The target is a Streptomyces protein containing a translation elongation factor EFG/EF2 domain, and the sequence used here may be just one domain of it. The site combines strands, loops and helical residues, with prolines and aromatic rings lying beside acidic side chains.

Target sequence: MTTAAEPFRFPPEPVRNVRIRHLCQTSCGGPFAIVTLDFEPLPDEEFAPVAFDWPVRDRQRNRDLSGRYHYPREWLPDDLAQALEEGVAQALRALPADIRPAAWCTVTEAVWHEVDSHERGFRQAGAMAVREALRRCGR

The binder is a nanobody (VHH), starting from: QLQLVESGGGLVQAGGSMRLSCAASGFDGPPQYGWHRQAPGKQRELVAKILARKTKYDDSVKGRFTISRDNTKNTVYLQMNSLKVEDTAVYYCAATVWEGGGFVRYWGQGTQVTVSS

Structure prediction before any mutation:
């Protein structure tokens, strides 16, 4: 009789400061994406596989007194932020059946370049962050 | 010291509106927030919860109540519209955090909401 293995819950404990530097060196025209993500256990599995938080990021409230946007150091455009979230979510949904994602994903840093950043690069950076977080959990 | 302090309760006529606030302090990052209520002689029940940009509501309040948060002020709100007598209860702010290999829930002291007909 074979007992079914208990699925690995991702993340099983907080995985913090997952930093991805997804950039082409000079003369390639991108990608350019530098992101730092925390992955924490999600207390409410009805929001699985992932819920995203952007602390201090409120587009209307993050504008400084000069009218410029702020989020940690550099404001991230909506299309790039959405692409990052899509990349993380897609990577989590593509995990093997023995891994059950239920993640609270917090974006604590995002650096972009007005010319070299594009949606595909940020989507890739999101997927890379999931793979790095899994590696830190022994997977 | 972790602390949740509710405010904004009181007496209101049926059909009226009221906004509850909960100031959180001492938390190492934003928790999952919730509002619960306990009517006389009843068990405490969930009213609404919020994590990141996701919300869920009890069916009895859906469409009438709105939970929101302001992470820059470490504050969670419950906007209550179209209040009914059956909404009368002590309302509690809750915060859920990861501590030592598991989730722990913290509670405020509660604020009374009384809806008169």
């Amino acid at each position: 009789m074979t007992t079914a293995a208990e699925p690995f819950r991702f993340p099983p404990e907080p995985v913090r400061n997952v930093r991805i530097r997804h950039l082409c060196q000079t003369s390639c025209g991108g990608p350019f994406a530098i992101v730092t993500l925390d992955f924490e256990p999600l207390p409410d599995e009805e929001f699985a596989p992932v819920a995203f938080d952007w602390p201090v990021r409120d587009r209307q409230r993050n504008r400084d007194l000069s009218g410029r946007y702020h989020y940690p150091r550099e404001w991230l455009p909506d299309d790039l932020a959405q692409a990052l979230e899509e990349g993380v979510a897609q990577a989590l949904r593509a995990l093997p059946a023995d891994i059950r994602p239920a993640a609270w994903c917090t974006v604590t840093e995002a650096v972009w370049h007005e010319v070299d950043s594009h949606e595909r690069g940020f989507r890739q950076a999101g997927a890379m962050a999931v793979r790095e977080a899994l590696r830190r959990c022994g997977r | 010291q972790l602390q949740l302090v509710e405010s904004g309760g009181g007496l209101v006529q049926a059909g009226g509106s009221m906004r509850l606030s909960c100031a959180a302090s001492g938390f190492d990052g934003p928790p999952q927030y919730g509002w619960h209520r306990q009517a006389p002689g009843k068990q405490r029940e969930l009213v609404a919860k919020i994590l990141a940009r996701k919300t869920k509501y009890d069916d009895s309040v859906k469409g009438r109540f709105t939970i929101s948060r302001d992470n820059t002020k470490n504050t969670v709100y419950l906007q209550m519209n179209s209040l009914k007598v059956e909404d009368t209860a002590v309302y509690y702010c809750a915060a859920t955090v990861w501590e030592g290999g598991g989730f722990v829930r913290y509670w405020g002291q509660g604020t009374q909401v009384t809806v008169s007909s």

Changes in binding are judged from predicted complexes, so every structure and outcome here is computed rather than measured. Numbering runs sequentially along each chain and follows no antibody scheme. Each round edits the best design so far, called the reference, and is compared with it.

## Round 1: Arg53 and Lys54

The edits are Arg53→Gly + Lys54→Phe, in CDR2. Arg53 forms a salt bridge with target Glu85, and Lys54 lies against target Phe47 and Ala51.

For this variant, predicted affinity falls. Phe54 keeps the lysine's partners, but Gly53 only grazes target Phe52, making the lost salt bridge the likeliest cost. The starting design remains the reference.

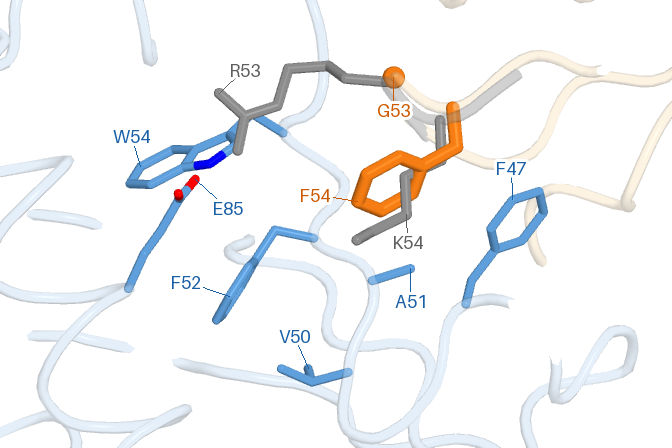
Arg53→Gly + Lys54→Phe near target Phe47, Ala51 and Glu85, with old side chains gray, new ones orange and target residues blue. Each close-up shows one of several predicted models, with close polar atoms joined by dashes; some don't hold up in repeat predictions, and the text doesn't count them.

## Round 2: Pro31 and Gln32

Next comes Pro31→Ala + Gln32→Leu, in CDR1. Pro31 brushes target Trp104, and Gln32 rests on target Pro43.

The predicted consequence is stronger binding, and both edits carry forward. Ala31 stays peripheral, while Leu32 reaches target Pro43 and Asp44. Binder Pro30, Lys49 and Thr96 gain contacts, although binder Ala52 and Arg69 let go of target Asp53. Removing a rigid proline may let the loop settle better, but either edit could be responsible.

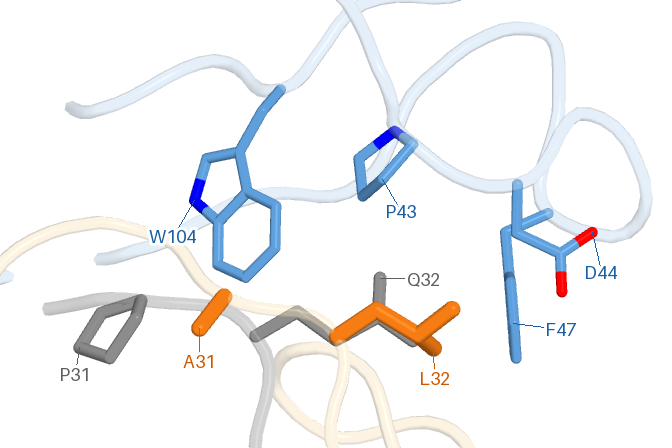
Pro31→Ala + Gln32→Leu beside target Pro43, Asp44 and Trp104.

## Round 3: Pro30 and Leu51

This round tries Pro30→Tyr + Leu51→Tyr. Pro30 in CDR1 meets target Glu40 and Trp104, and Leu51 in CDR2 sits among target Leu42, Pro43, Phe47 and Trp104.

Modelled affinity worsens sharply, so the reference stands. The binder can no longer be placed reliably, leaving no new contacts to interpret. The two large rings may simply not fit.

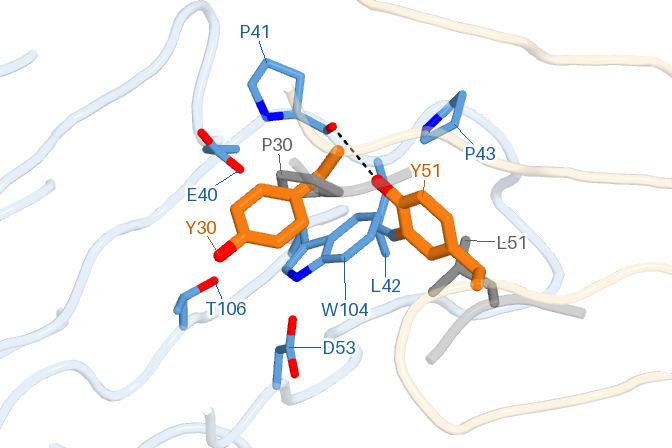
Pro30→Tyr + Leu51→Tyr with target Glu40, Leu42, Pro43 and Trp104.

## Round 4: Lys56 and Phe103

The pair is Lys56→Val + Phe103→Met. Lys56 in CDR2 touches target Glu46 and Phe47, while Phe103 in CDR3 covers target Pro41, Leu42 and Pro43.

The computed call is that binding is down, and neither edit is kept. Val56 retains both partners, but Met103 loses target Leu42. A flexible chain probably covers this stretch less well than a flat ring.

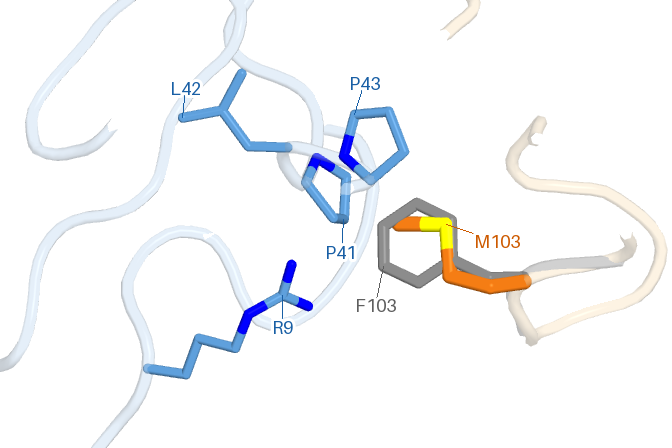
Phe103→Met beside target Pro41, Leu42 and Pro43.

## Round 5: Thr96 and Trp98

CDR3 receives Thr96→Trp + Trp98→Leu. Thr96 touches target Pro43, and Trp98 spans target Glu13, Pro14 and Pro41.

The pair is predicted to be a large setback and is dropped. The binder shifts, with Trp96 still on target Pro43 and Leu98 trading the tryptophan's partners for target Glu40. Lost ring contact, crowding at binder position 96, or both could explain it.

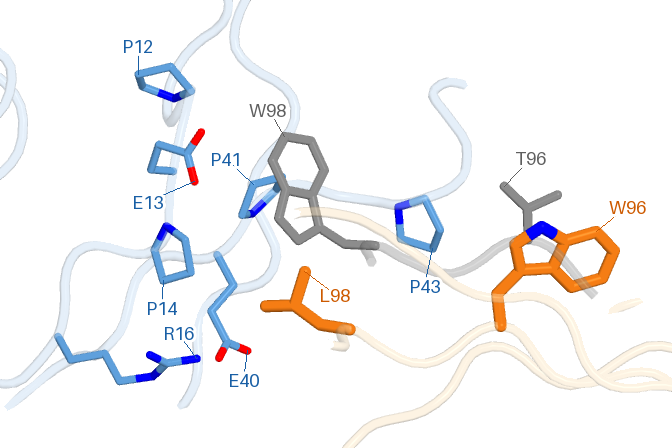
Thr96→Trp + Trp98→Leu near target Glu13, Pro14, Glu40, Pro41 and Pro43.

## Round 6: Lys49 and Lys54

CDR2 receives Lys49→His + Lys54→Leu. Both lysines touch target Phe47, and Lys49 forms salt bridges with target Asp44 and Glu46.

Relative to the reference, expected affinity falls, so nothing carries forward. His49 offers only a hydrogen bond to target Asp44. Leu54 adds target Ala51, and binder Lys56 takes over the bridge to Glu46. These gains apparently cannot make up for putting a mostly neutral histidine beside two acids.

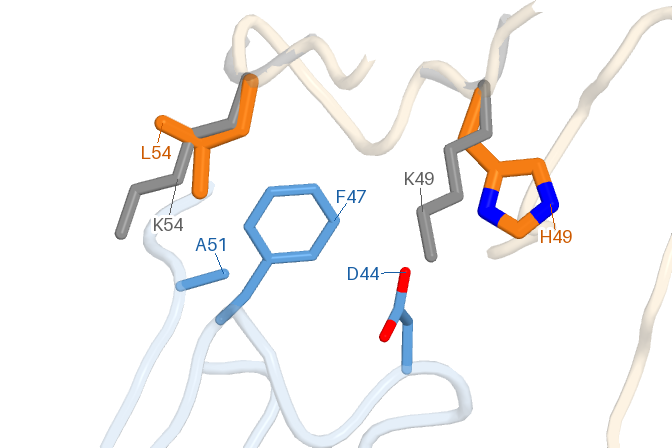
Lys49→His + Lys54→Leu near target Asp44, Phe47 and Ala51, with the old binder laid onto the new pose.

## Round 7: Leu51 and Gly100

The edits are Leu51→Ala + Gly100→Asp. Leu51 contacts target Leu42, Pro43, Phe47 and Trp104, whereas Gly100 in CDR3 has no lasting partner.

The modelled consequence is stronger binding, and this becomes the reference. Binder Ala51 keeps target Phe47 and Trp104, and binder Leu32 now reaches Phe47 too. A smaller side chain may let the surfaces sit closer. Asp100 makes no stable contact, though a contribution cannot be excluded.

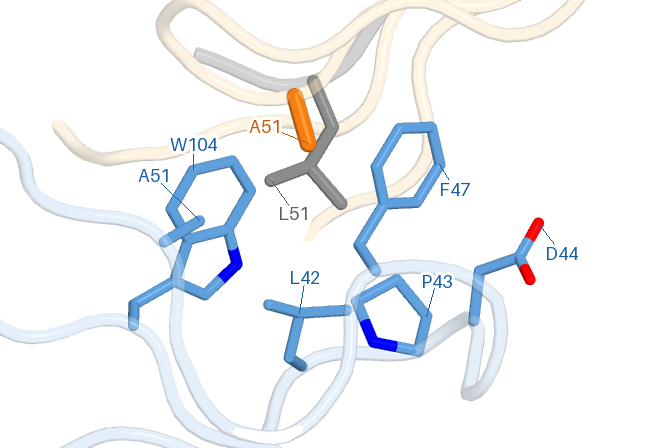
Leu51→Ala among target Leu42, Pro43, Phe47 and Trp104.

## Round 8: Leu32 and Arg105

Next is Leu32→Glu + Arg105→Asp. Leu32 lies against target Pro43, Asp44 and Phe47, while Arg105 in CDR3 has no consistent contact.

Predicted affinity worsens, and the reference holds. Glu32 keeps the same neighbours but brings a negative charge close to target Asp44, which suggests repulsion. Asp105 stays off the interface, although it also makes the binder more negative toward an acidic site.

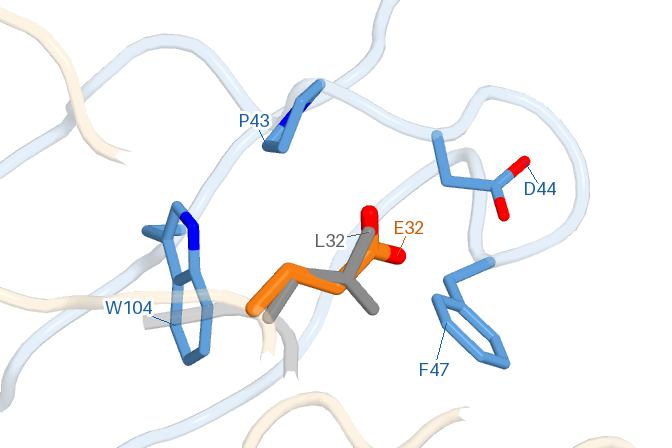
Leu32→Glu beside target Pro43, Asp44 and Phe47.

## Round 9: Pro30 and Ile50

This round tries Pro30→Gly + Ile50→Thr. Pro30 rests on target Glu40 and Trp104, and Ile50 in CDR2 just skims target Phe47.

The call is that computed binding is far down, so both are discarded. Gly30 hardly reaches the proline's partners, and Thr50 remains marginal. Glycine probably costs both packing and loop rigidity, while threonine could disturb the nanobody's own fold.

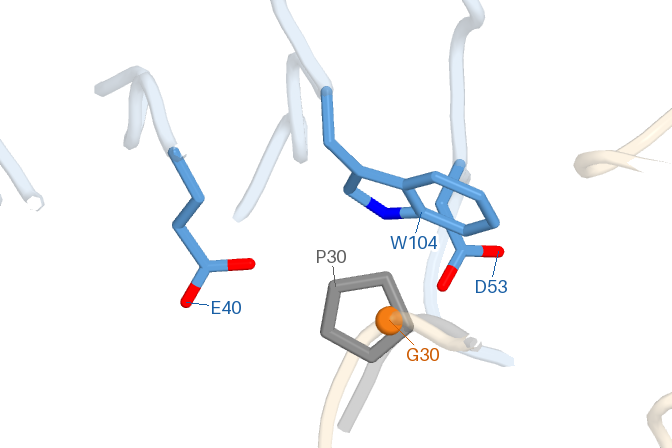
Pro30→Gly near target Glu40, Asp53 and Trp104.

## Round 10: Ala31 and Trp98

The pair is Ala31→Val + Trp98→Met. Ala31 brushes target Trp104, and Trp98 covers target Glu13, Pro14 and Pro41.

This is likely a setback for predicted binding, and the reference is unchanged. Val31 is as peripheral as alanine, while Met98 keeps only target Pro41. As with leucine earlier, a narrower side chain seems unable to replace the broad indole ring.

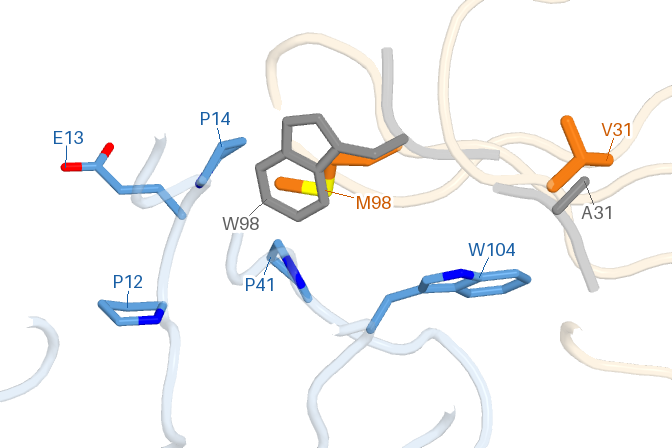
Ala31→Val + Trp98→Met with target Glu13, Pro14, Pro41 and Trp104.

## Round 11: Ala51 and Lys56

CDR2 receives Ala51→Val + Lys56→Arg. Binder Ala51 meets target Phe47 and Trp104, and Lys56 meets target Glu46 and Phe47.

For this variant, modelled affinity falls, and it is set aside. Both positions keep their partners, and Arg56 even adds a salt bridge to target Glu46. However, binder Leu32 loses target Phe47, and binder Lys49 packs less against target Asp44. The branched valine may be wedging the surfaces apart.

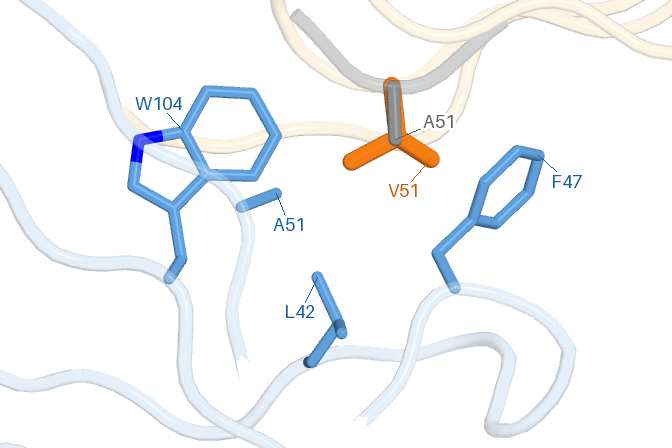
Ala51→Val beside target Leu42, Phe47 and Trp104.

## Round 12: Leu32 and Phe103

The edits are Leu32→Glu + Phe103→Leu. Leu32 touches target Pro43, Asp44 and Phe47, and Phe103 lies along target Pro41, Leu42 and Pro43.

The expected consequence is much weaker binding, so the reference stays. Each new side chain packs against target Pro43 alone, and Glu32 again sits near target Asp44. Charge repulsion and the missing ring plausibly add up.

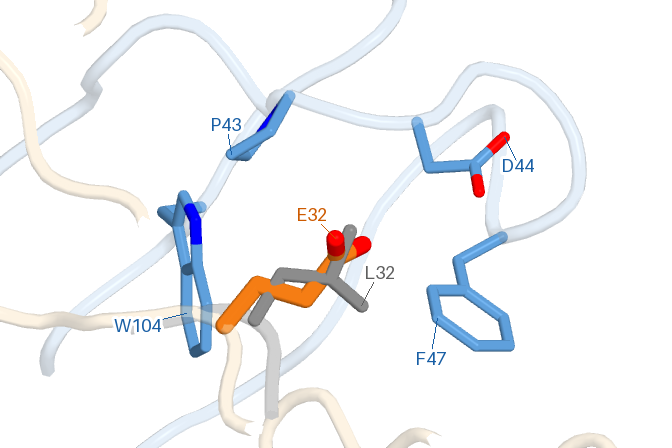
Leu32→Glu near target Pro43, Asp44 and Phe47.

## Round 13: Leu32 and Ala52

Next is Leu32→Gln + Ala52→Gly. Leu32 contacts target Pro43, Asp44 and Phe47, while Ala52 in CDR2 grazes target Ala51, Phe52 and Trp104.

Predicted affinity improves, and both edits enter the reference. Gln32 keeps the leucine's partners and hydrogen-bonds to target Asp44. Gly52 makes little contact, but binder Pro30 gains target Asp53, and binder Lys54 bonds to the backbone of target Phe47. Glutamine is the starting residue, and its neutral amide may be better placed now that nearby side chains are smaller.

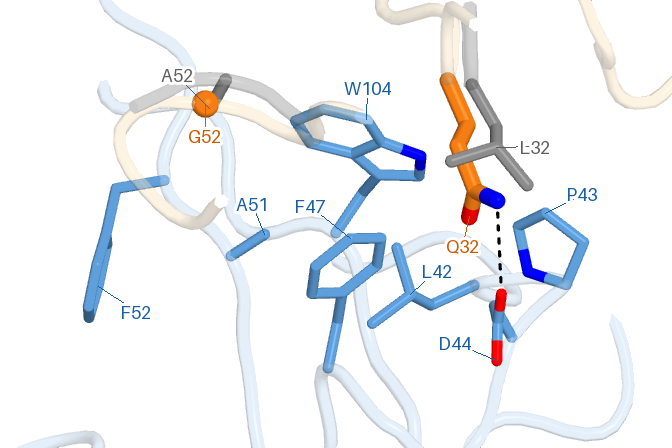
Leu32→Gln + Ala52→Gly among target Pro43, Asp44, Phe47, Phe52 and Trp104.

## Round 14: Ala31 and Ile50

This round tries Ala31→Ile + Ile50→Ala. The old residues only brush target Trp104 and Phe47, respectively.

The computed call is that binding is about flat, and the reference is retained. Both replacements remain marginal, which may explain the tolerance, although binder Gln32 loses its packing against target Asp44.

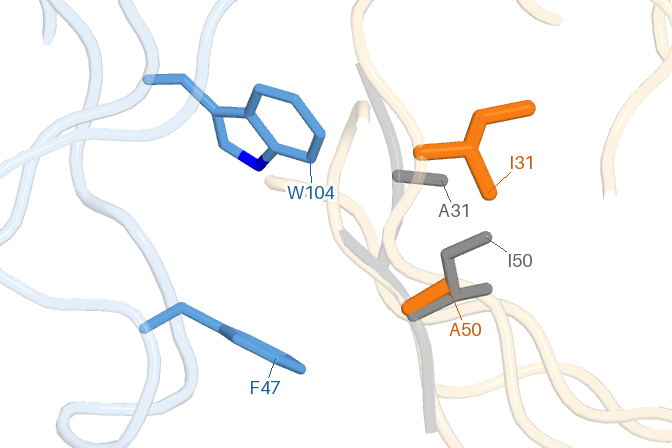
Ala31→Ile + Ile50→Ala near target Phe47 and Trp104.

## Round 15: Ala51 and Lys56

The pair is Ala51→Ile + Lys56→Tyr. Both old residues touch target Phe47, and the alanine also meets target Trp104.

The prediction is a large setback, and neither edit survives. Ile51 adds target Pro43 and Ala51, and Tyr56 adds target Glu46. Yet binder Gln32 loses packing against target Asp44 and Phe47, and binder Thr96 leaves target Pro43. Extra bulk appears to gain local contact at the expense of overall fit.

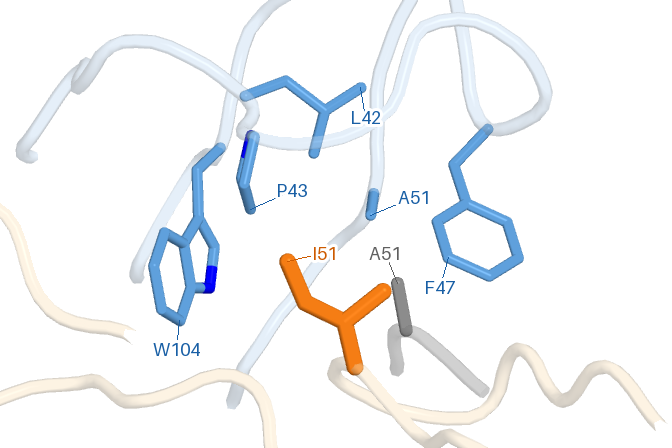
Ala51→Ile among target Pro43, Phe47, Ala51 and Trp104.

## Round 16: Lys49 and Arg53

The edits are Lys49→Val + Arg53→Lys. Lys49 touches target Phe47 and pairs with target Asp44 and Glu46, while Arg53 pairs with target Glu85.

Relative to the reference, predicted affinity falls steeply, and the variant is dropped. Lys53 preserves its salt bridge, but Val49 keeps only target Phe47. Binder Lys56 picks up both abandoned acids, so the loss suggests that where the positive charge sits matters.

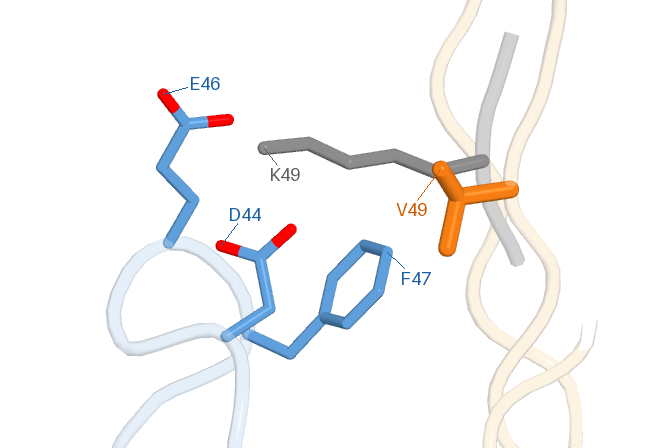
Lys49→Val beside target Asp44, Glu46 and Phe47.

## What the target wants

The best design comes from round 13 and is predicted to bind far better than the start. It carries Pro31→Ala + Leu51→Ala + Ala52→Gly + Gly100→Asp, with position 32 back to glutamine.

Final sequence: QLQLVESGGGLVQAGGSMRLSCAASGFDGPAQYGWHRQAPGKQRELVAKIAGRKTKYDDSVKGRFTISRDNTKNTVYLQMNSLKVEDTAVYYCAATVWEDGGFVRYWGQGTQVTVSS

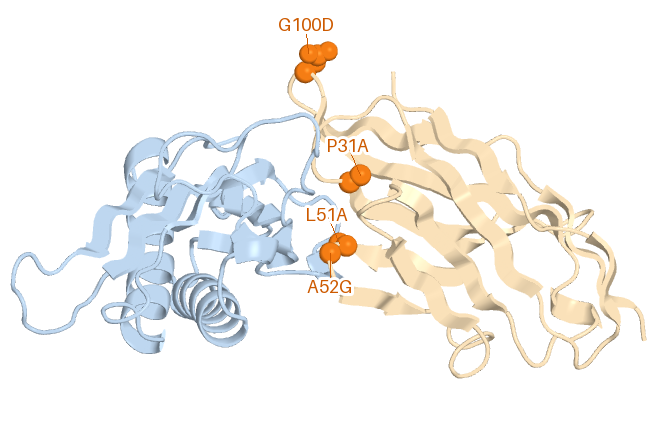
The final complex, with the target pale blue, the binder pale orange and side chains that differ from the start as orange spheres.

Because the edits come in pairs, preferences at single positions are inferences. The predictions favor rings over the target's prolines and aromatics: binder Trp98 on target Pro14 and Pro41, binder Phe103 along target Pro41 to Pro43, and binder Pro30 on target Trp104.

Opposite the target's acids, they favor positive or neutral polar groups. Binder Lys49 pairs with target Asp44 and Glu46, binder Arg53 with target Glu85, and binder Gln32 donates a hydrogen bond to target Asp44. Near target Phe47 and Trp104, they favor small residues, with alanine at binder position 51 and glycine at 52.

The changes they disfavor are added bulk at binder position 51, a negative charge at 32, loss of the lysine at 49, and replacement of the rings at 30, 98 and 103. An extra contact or salt bridge seems to count for little when it loosens the packing around it.